Client: My target is a streptococcal DUF1934 family protein: MTSIPLKENLFREKMTAVRIVHAETGQLLGSANSMDFYPNTLSLFAIVDFFKIKPRTNYVLTVTVILPENGANLLYATRVNLEEEKINYRDEQGYGLANGSFDFQLSLNTKTDCLLLFSLIDEEGNELDTAYNYFKFI

My starting binder is a nanobody: EVQLVESGGGLVQAGGSLRLFCAASGFTISTSLMAWLRQAPGKRREWVALIAGNGKTDYADSVKDRFTISRDNAKNTVSLQMNSLKPEDTAIYFCARWTPLRPMLWGQGTQVTVSS

Folding the sequences together gives this model.
Amino acid sequence: MTSIPLKENLFREKMTAVRIVHAETGQLLGSANSMDFYPNTLSLFAIVDFFKIKPRTNYVLTVTVILPENGANLLYATRVNLEEEKINYRDEQGYGLANGSFDFQLSLNTKTDCLLLFSLIDEEGNELDTAYNYFKFI
Amino acid sequence: EVQLVESGGGLVQAGGSLRLFCAASGFTISTSLMAWLRQAPGKRREWVALIAGNGKTDYADSVKDRFTISRDNAKNTVSLQMNSLKPEDTAIYFCARWTPLRPMLWGQGTQVTVSS
């Protein structure tokens, strides 16, 4: 019996979940969103659940908006470096579970489909994981 | 052709300064995440500084307050001002562009050597 080998990093340094909420109300950003007017700017809050990240390690997390007519634009980039006390259920090599949160703004000039792309990058510049979050703005 | 070309490396005494330049061709840097990374002999590569399209910057703790990343959109260049250099800053310095859903683009690197 021959099994298919798994790719490296399938079970470490991933984003299990990304939740995006309106900063003012705490309600989840819906897959379809009616806006009072355009242009408009939303204040959003992201909660990112990390799977098996290492303490005292400089990751980079990015948020990119992709719009059909405008291509990709980076909205947010930050260092993620957590102390051991923020990381739960650590294994023998120190990898464990954590979350982080941050606010950002999304500016929309007109109704559109929207992809918010979250990327996790290690200290050597390798892209570890990518999360895709699709929204429609009406 | 899309490429990054670094320049400005060299030999400098501890406490001195250098400015690195990264010229981009084939794309516009103003909307990209640009970064400097470095690799010292026998060590893994590490990020040093980044600059986002909106102008936000961030730095590794080891270089914070000594290094400054900046961008010149008119010249399509990114630069790294390095002040108060220490021997541990000796490394090959790489300019890089991160683009979502694309492989990271790297320059060839420029050597910085800080003598005591």

What is the site like?

Consultant: It is mostly strands, with nonpolar target residues such as Val60, Ile66, Leu74, Leu117 and Ile121, plus Arg79 and an acidic loop from Asp122 to Glu127. The structures and binding effects are all predictions, not measurements, and may be mistaken. Numbering is sequential along each chain, not by an antibody scheme. Each mutant is compared with the baseline, the best design so far, initially your nanobody.

Client: The starting nanobody has no reliable pose, so no contacts can be assigned. Does valine in place of Leu33, in CDR1, leave binding unchanged?

Consultant: No, predicted binding goes down. Valine is shorter, but the mutant also lacks a reliable pose, so the cause is unclear.

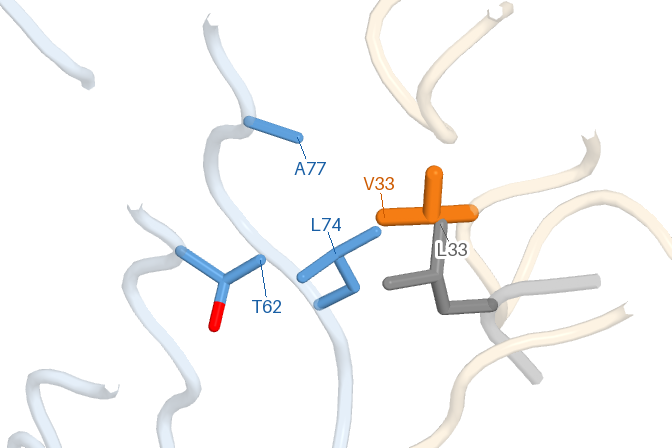
Valine in place of Leu33, with the old side chain gray, the new one orange, and target Thr62, Leu74 and Ala77 blue. These views use one predicted model apiece and draw its polar contacts as dashes; the discussion ignores those that don't recur across predictions.

Client: If the baseline acquires isoleucine in place of Thr31, also in CDR1, which way does binding move?

Consultant: Probably nowhere; the prediction stays flat. Trading a hydroxyl for more hydrocarbon leaves the pose unresolved, and Thr31 stays.

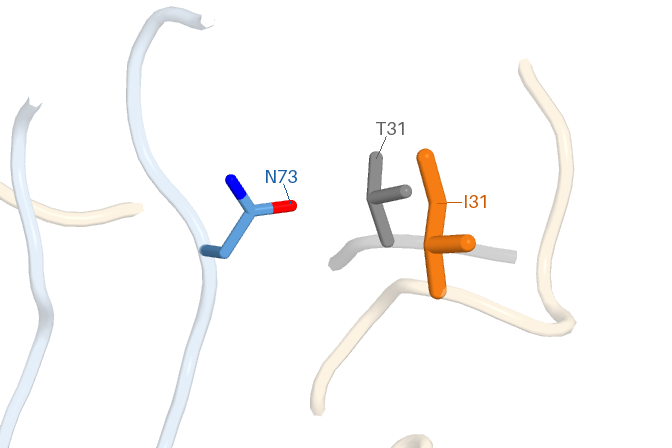
Isoleucine in place of Thr31, with target Asn73.

Client: I need a binder at least as good as the baseline. Does tyrosine in place of Asp58 in CDR2, with serine in place of Leu101 in CDR3, clear that bar?

Consultant: No, it is predicted to fall short. With no trustworthy pose and both mutations made together, neither can be singled out.

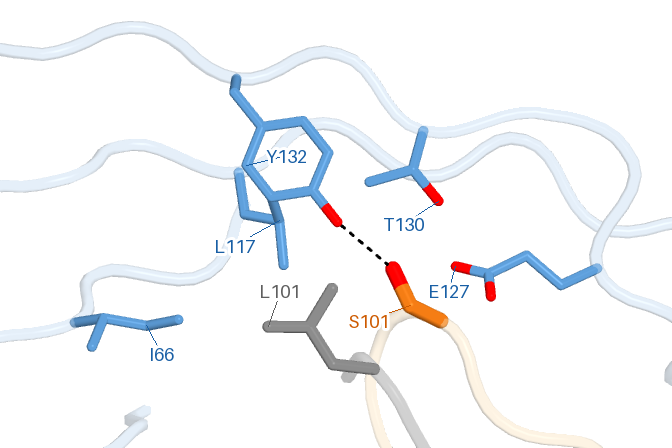
Serine in place of Leu101, with target Ile66, Leu117 and Tyr132.

Client: With tyrosine in place of Leu50, in CDR2, does the nanobody bind more or less avidly?

Consultant: Far more avidly, the prediction suggests, and this becomes the baseline. A credible pose appears, with Tyr50 against target Val60, Ala77 and Thr78, hydrogen bonding to the backbone of the latter two. Its ring and hydroxyl probably suit a spot where nonpolar surface adjoins accessible strand backbone.

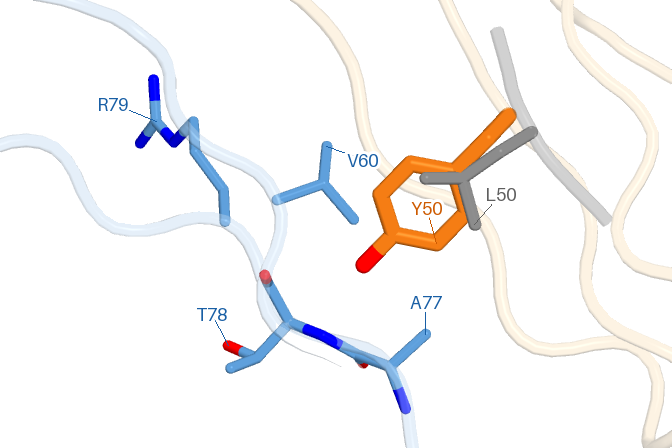
Tyrosine in place of Leu50, with target Val60, Ala77, Thr78 and Arg79.

Client: Binder Thr31 has no steady target contact. How does serine in place of Thr31 affect affinity?

Consultant: There is no discernible effect on computed affinity. Serine makes no lasting contact either, so the lost methyl probably matters little. The baseline stands.

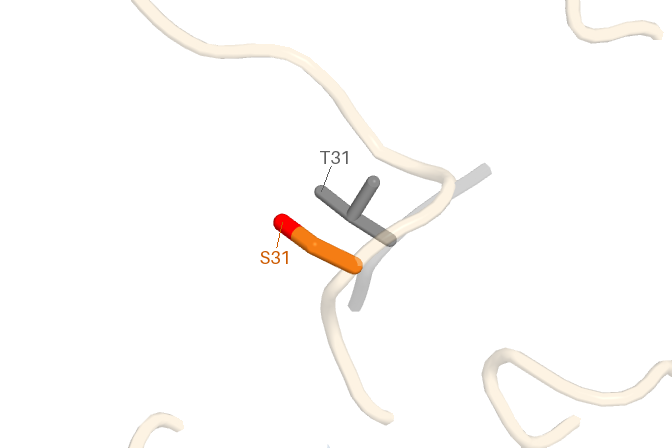
Serine in place of Thr31, with no target residue close enough to draw.

Client: Lys56, in CDR2, hydrogen bonds to the backbone of target Ala77. Does isoleucine in place of Lys56 leave binding unchanged?

Consultant: No, modelled binding goes down. Isoleucine only grazes target Tyr76 and Ala77. Binder Asn54 gains a hydrogen bond to the backbone of target Leu75, but in this setting that apparently fails to offset the lost bond.

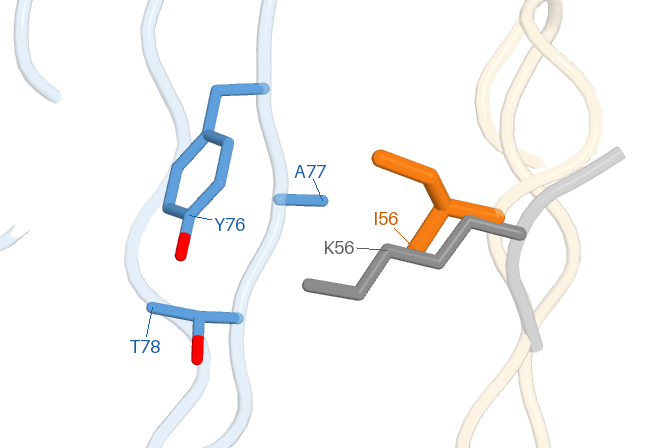
Isoleucine in place of Lys56, with target Tyr76, Ala77 and Thr78.

Client: Binder Tyr50 lies against target Val60, Ala77 and Thr78, while Ala52, also in CDR2, brushes target Leu74. With valine in place of Tyr50 and proline in place of Ala52, where does binding move?

Consultant: Sharply downward, by prediction, and the pose becomes uncertain. Valine cannot supply tyrosine's side-chain hydrogen bonds, and proline may distort the backbone; either could be responsible.

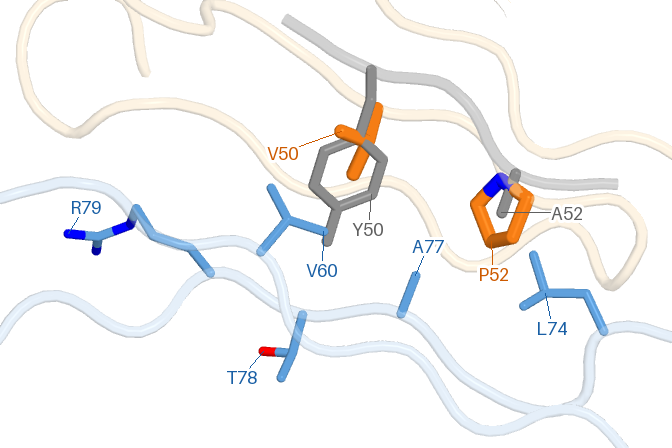
Valine in place of Tyr50 and proline in place of Ala52, with target Val60, Leu74, Ala77 and Thr78.

Client: Trp98, in CDR3, rests on target Thr62, Ser119 and Ile121. Does histidine in place of Trp98 at least match the baseline?

Consultant: No, its predicted binding falls short. Histidine keeps only target Ile121, probably because its smaller ring spans less surface. Binder Pro100 gains contact with target Leu117, while binder Arg45 loses its packing against target Glu124.

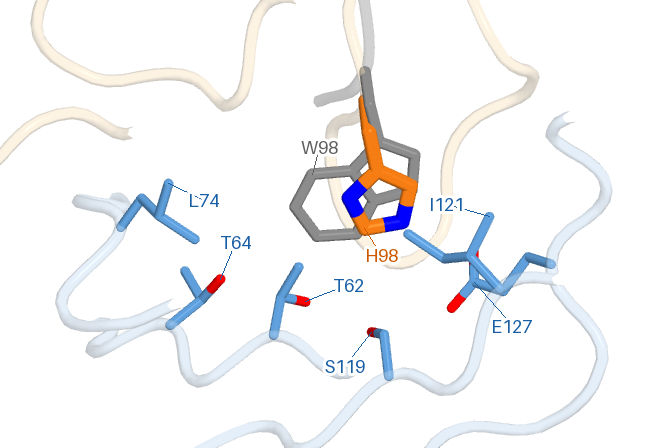
Histidine in place of Trp98, with target Thr62, Ser119 and Ile121.

Client: Binder Ala52 only just reaches target Leu74. With leucine in place of Ala52, is binding more or less avid?

Consultant: More avid, as modelled, so Leu52 joins the baseline. It nestles against target Leu74, Tyr76 and Ala77, plausibly filling space that alanine leaves empty. Binder Trp47 also gains packing against target Ile121 and Gly125, and binder Trp98 a hydrogen bond to target Glu127.

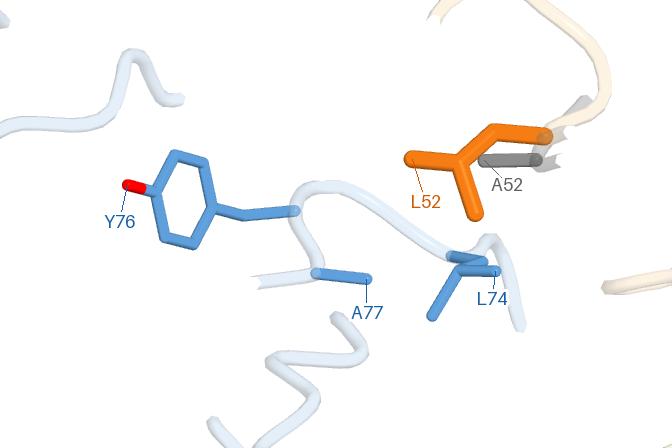
Leucine in place of Ala52, with target Leu74, Tyr76 and Ala77.

Client: Ser32, in CDR1, has no consistent partner on the target. What does alanine in place of Ser32 do to affinity?

Consultant: Nothing discernible in the prediction. Alanine finds no steady partner either, which likely explains it. Ser32 stays.

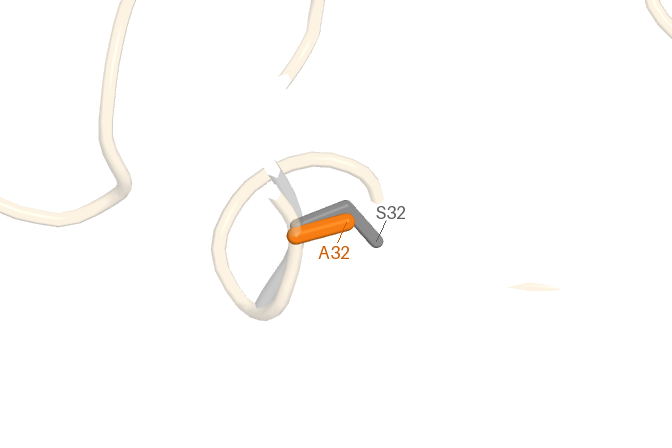
Alanine in place of Ser32, with no target residue near enough to show.

Client: Binder Tyr50 now contacts target Val60 and Ala77 and bonds to the backbone of Ala77 and Thr78. Does leucine in place of Tyr50 leave binding unchanged?

Consultant: No, predicted binding drops steeply. Leucine retains only target Val60. Binder Lys56 loses its bond to target Ala77 and binder Trp47 its contact with target Gly125, though binder Asp58 gains a bond to the backbone of target Arg79. This lone mutation suggests that hydrophobic contact is not enough without tyrosine's reach and hydroxyl.

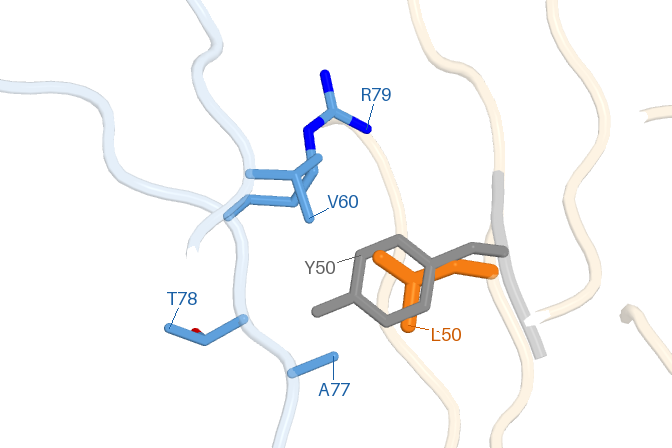
Leucine in place of Tyr50, with target Val60, Ala77, Thr78 and Arg79.

Client: Binder Tyr50 has those same contacts, and Pro100, in CDR3, sits against target Thr64. Given glutamine in place of Tyr50 and tyrosine in place of Pro100, which way does binding go?

Consultant: Far downward is the expectation, with no dependable pose. Glutamine can hydrogen bond but lacks the ring, and replacing proline may reshape CDR3. Their effects cannot be separated.

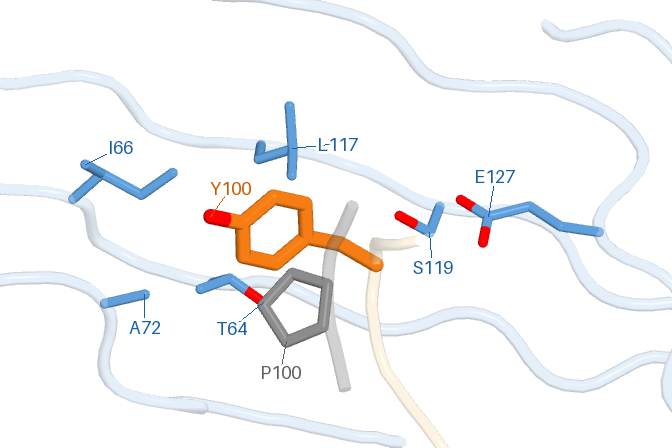
Tyrosine in place of Pro100, laid onto the earlier design's pose, with target Thr64, Ile66, Ala72 and Leu117.

Client: Binder Tyr50 and Lys56 both bond to the backbone of target Ala77. Does leucine in place of Tyr50, with phenylalanine in place of Lys56, meet the baseline's standard?

Consultant: No, it is predicted to fall far short. Leucine touches only target Val60, and phenylalanine skims target Ala77. Neither side chain can hydrogen bond, and losing Tyr50 could by itself account for the drop.

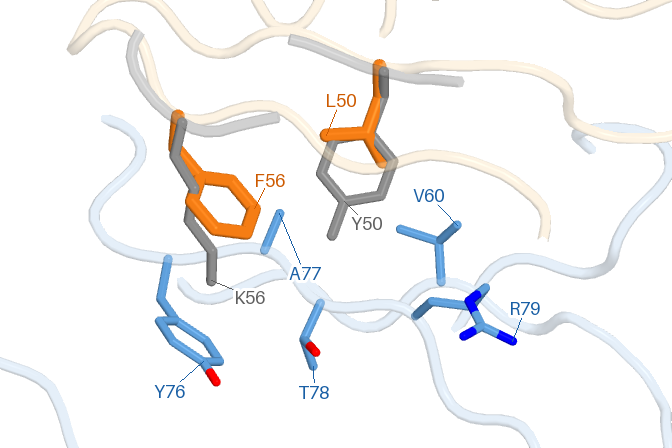
Leucine in place of Tyr50 and phenylalanine in place of Lys56, with target Val60, Tyr76 and Ala77.

Client: In CDR2, Lys56 bonds to target Ala77, and the backbone of Tyr59 to target Arg79. With isoleucine in place of Lys56 and alanine in place of Tyr59, is binding more or less avid?

Consultant: More avid, by prediction, and both enter the baseline. Ile56 lies against target Tyr76, and Ala59 keeps the backbone bond. Binder Asn54 bonds to the backbone of target Leu75, and binder Asp58 forms a salt bridge with target Arg79, although binder Lys64 brings a like charge near it.

Since Ile56 alone lowers predicted binding in the earlier baseline, its value seems to depend on context, perhaps on Ala59, Leu52 or both.

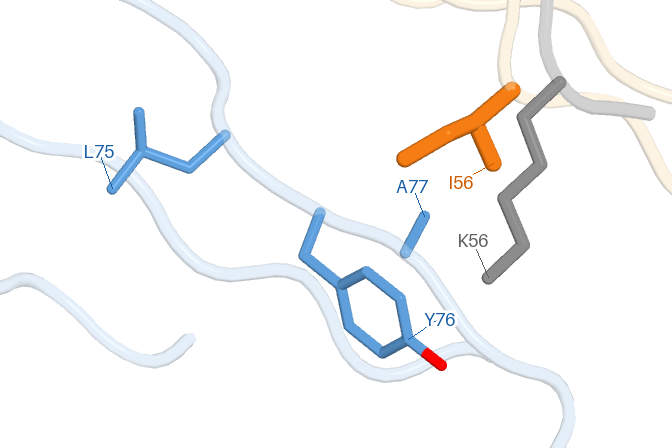
Isoleucine in place of Lys56, with target Leu75, Tyr76 and Ala77.

Client: Binder Leu33 lightly touches target Thr62, Leu74 and Ala77, and binder Tyr50 still engages target Val60, Ala77 and Thr78. Evaluate isoleucine in place of Leu33 with glutamine in place of Tyr50.

Consultant: Computed affinity decreases greatly, and no convincing pose remains. Losing Tyr50 is the likelier cause, given the other mutants there, but Ile33 is not tested alone.

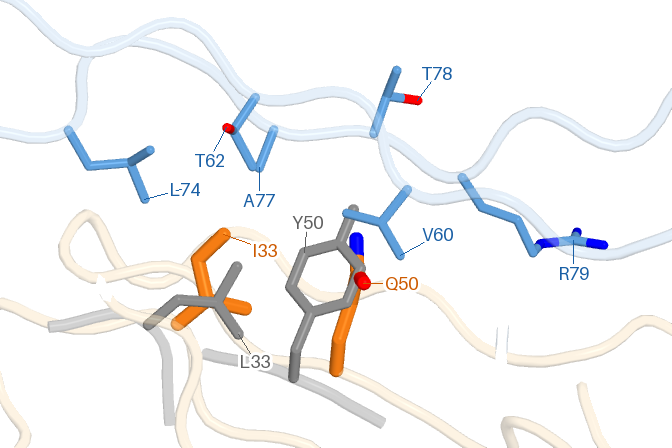
Glutamine in place of Tyr50 and isoleucine in place of Leu33, with target Val60, Thr62, Leu74 and Ala77.

Client: In CDR3, Leu101 contacts target Leu117, and Met104 contacts target Gly125. Does phenylalanine in place of Leu101, with threonine in place of Met104, leave binding unchanged?

Consultant: No, predicted binding goes up, and both are carried forward. Phe101 spans target Ile66 and Leu117, while Thr104 hydrogen bonds to target Glu127. Broader nonpolar coverage and a polar partner for the acidic loop may each help.

Binder Trp98 also trades target Thr62 and Leu74 for Gly125, binder Pro100 picks up target Ala72, and binder Ala59 loses its bond to target Arg79.

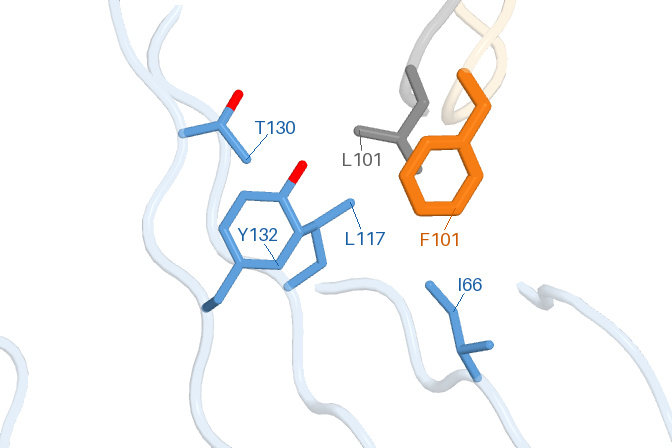
Phenylalanine in place of Leu101, with target Ile66, Leu117, Thr130 and Tyr132.

Client: Binder Tyr50 now bonds to the target backbone from Ala77 to Arg79, and binder Leu52 covers target Leu74, Tyr76 and Ala77. With alanine in place of Tyr50 and tyrosine in place of Leu52, where does binding head?

Consultant: Steeply downward, in the prediction, leaving the pose undetermined. Alanine removes both ring and hydroxyl, and a tyrosine at binder position 52 apparently cannot compensate. Its own effect is unknown.

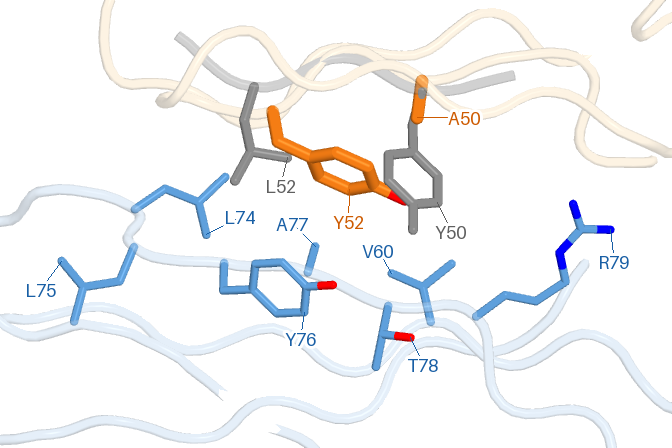
Tyrosine in place of Leu52 and alanine in place of Tyr50, with target Val60, Leu74, Tyr76 and Ala77.

Client: Which design comes out best overall?

Consultant: The one carrying Tyr50, Leu52, Ile56, Ala59, Phe101 and Thr104: EVQLVESGGGLVQAGGSLRLFCAASGFTISTSLMAWLRQAPGKRREWVAYILGNGITDAADSVKDRFTISRDNAKNTVSLQMNSLKPEDTAIYFCARWTPFRPTLWGQGTQVTVSS

It has a confidently modelled interface and is predicted to bind far better than the start.

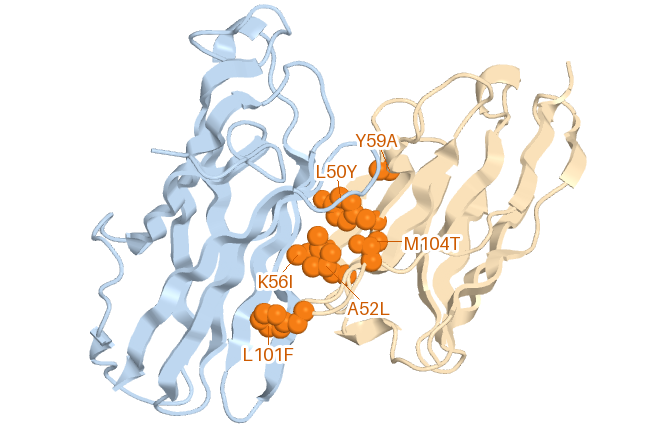
The whole final complex, with the target pale blue, the binder pale orange, and side chains that differ from the start as orange spheres.

Client: What does this target want from a binder?

Consultant: Above all, the predictions favor tyrosine at binder position 50, covering target Val60 while hydrogen bonding to the strand backbone from Ala77 to Arg79. They also favor leucine over alanine at 52, against target Leu74 and Tyr76, and tryptophan's broad ring at 98, over target Ile121.

Other preferences are supported only as pairs: binder Ile56 with Ala59, and aromatic Phe101 with polar Thr104. Around these, the modelled framework meets the acidic loop, with binder Arg44 forming salt bridges to target Glu123 and Glu124 and binder Trp47 packing alongside. Binder Asp58 and Asp61 complement target Arg79.

The predictions argue against replacing Tyr50, since every mutant that loses it fares far worse, against shrinking Trp98 to histidine, and against assuming that Ile56 helps alone. The changes tried at binder positions 31 and 32 offer no expected gain, so attention is better spent on side chains that cover the nonpolar strands and pair with the polar groups beside them.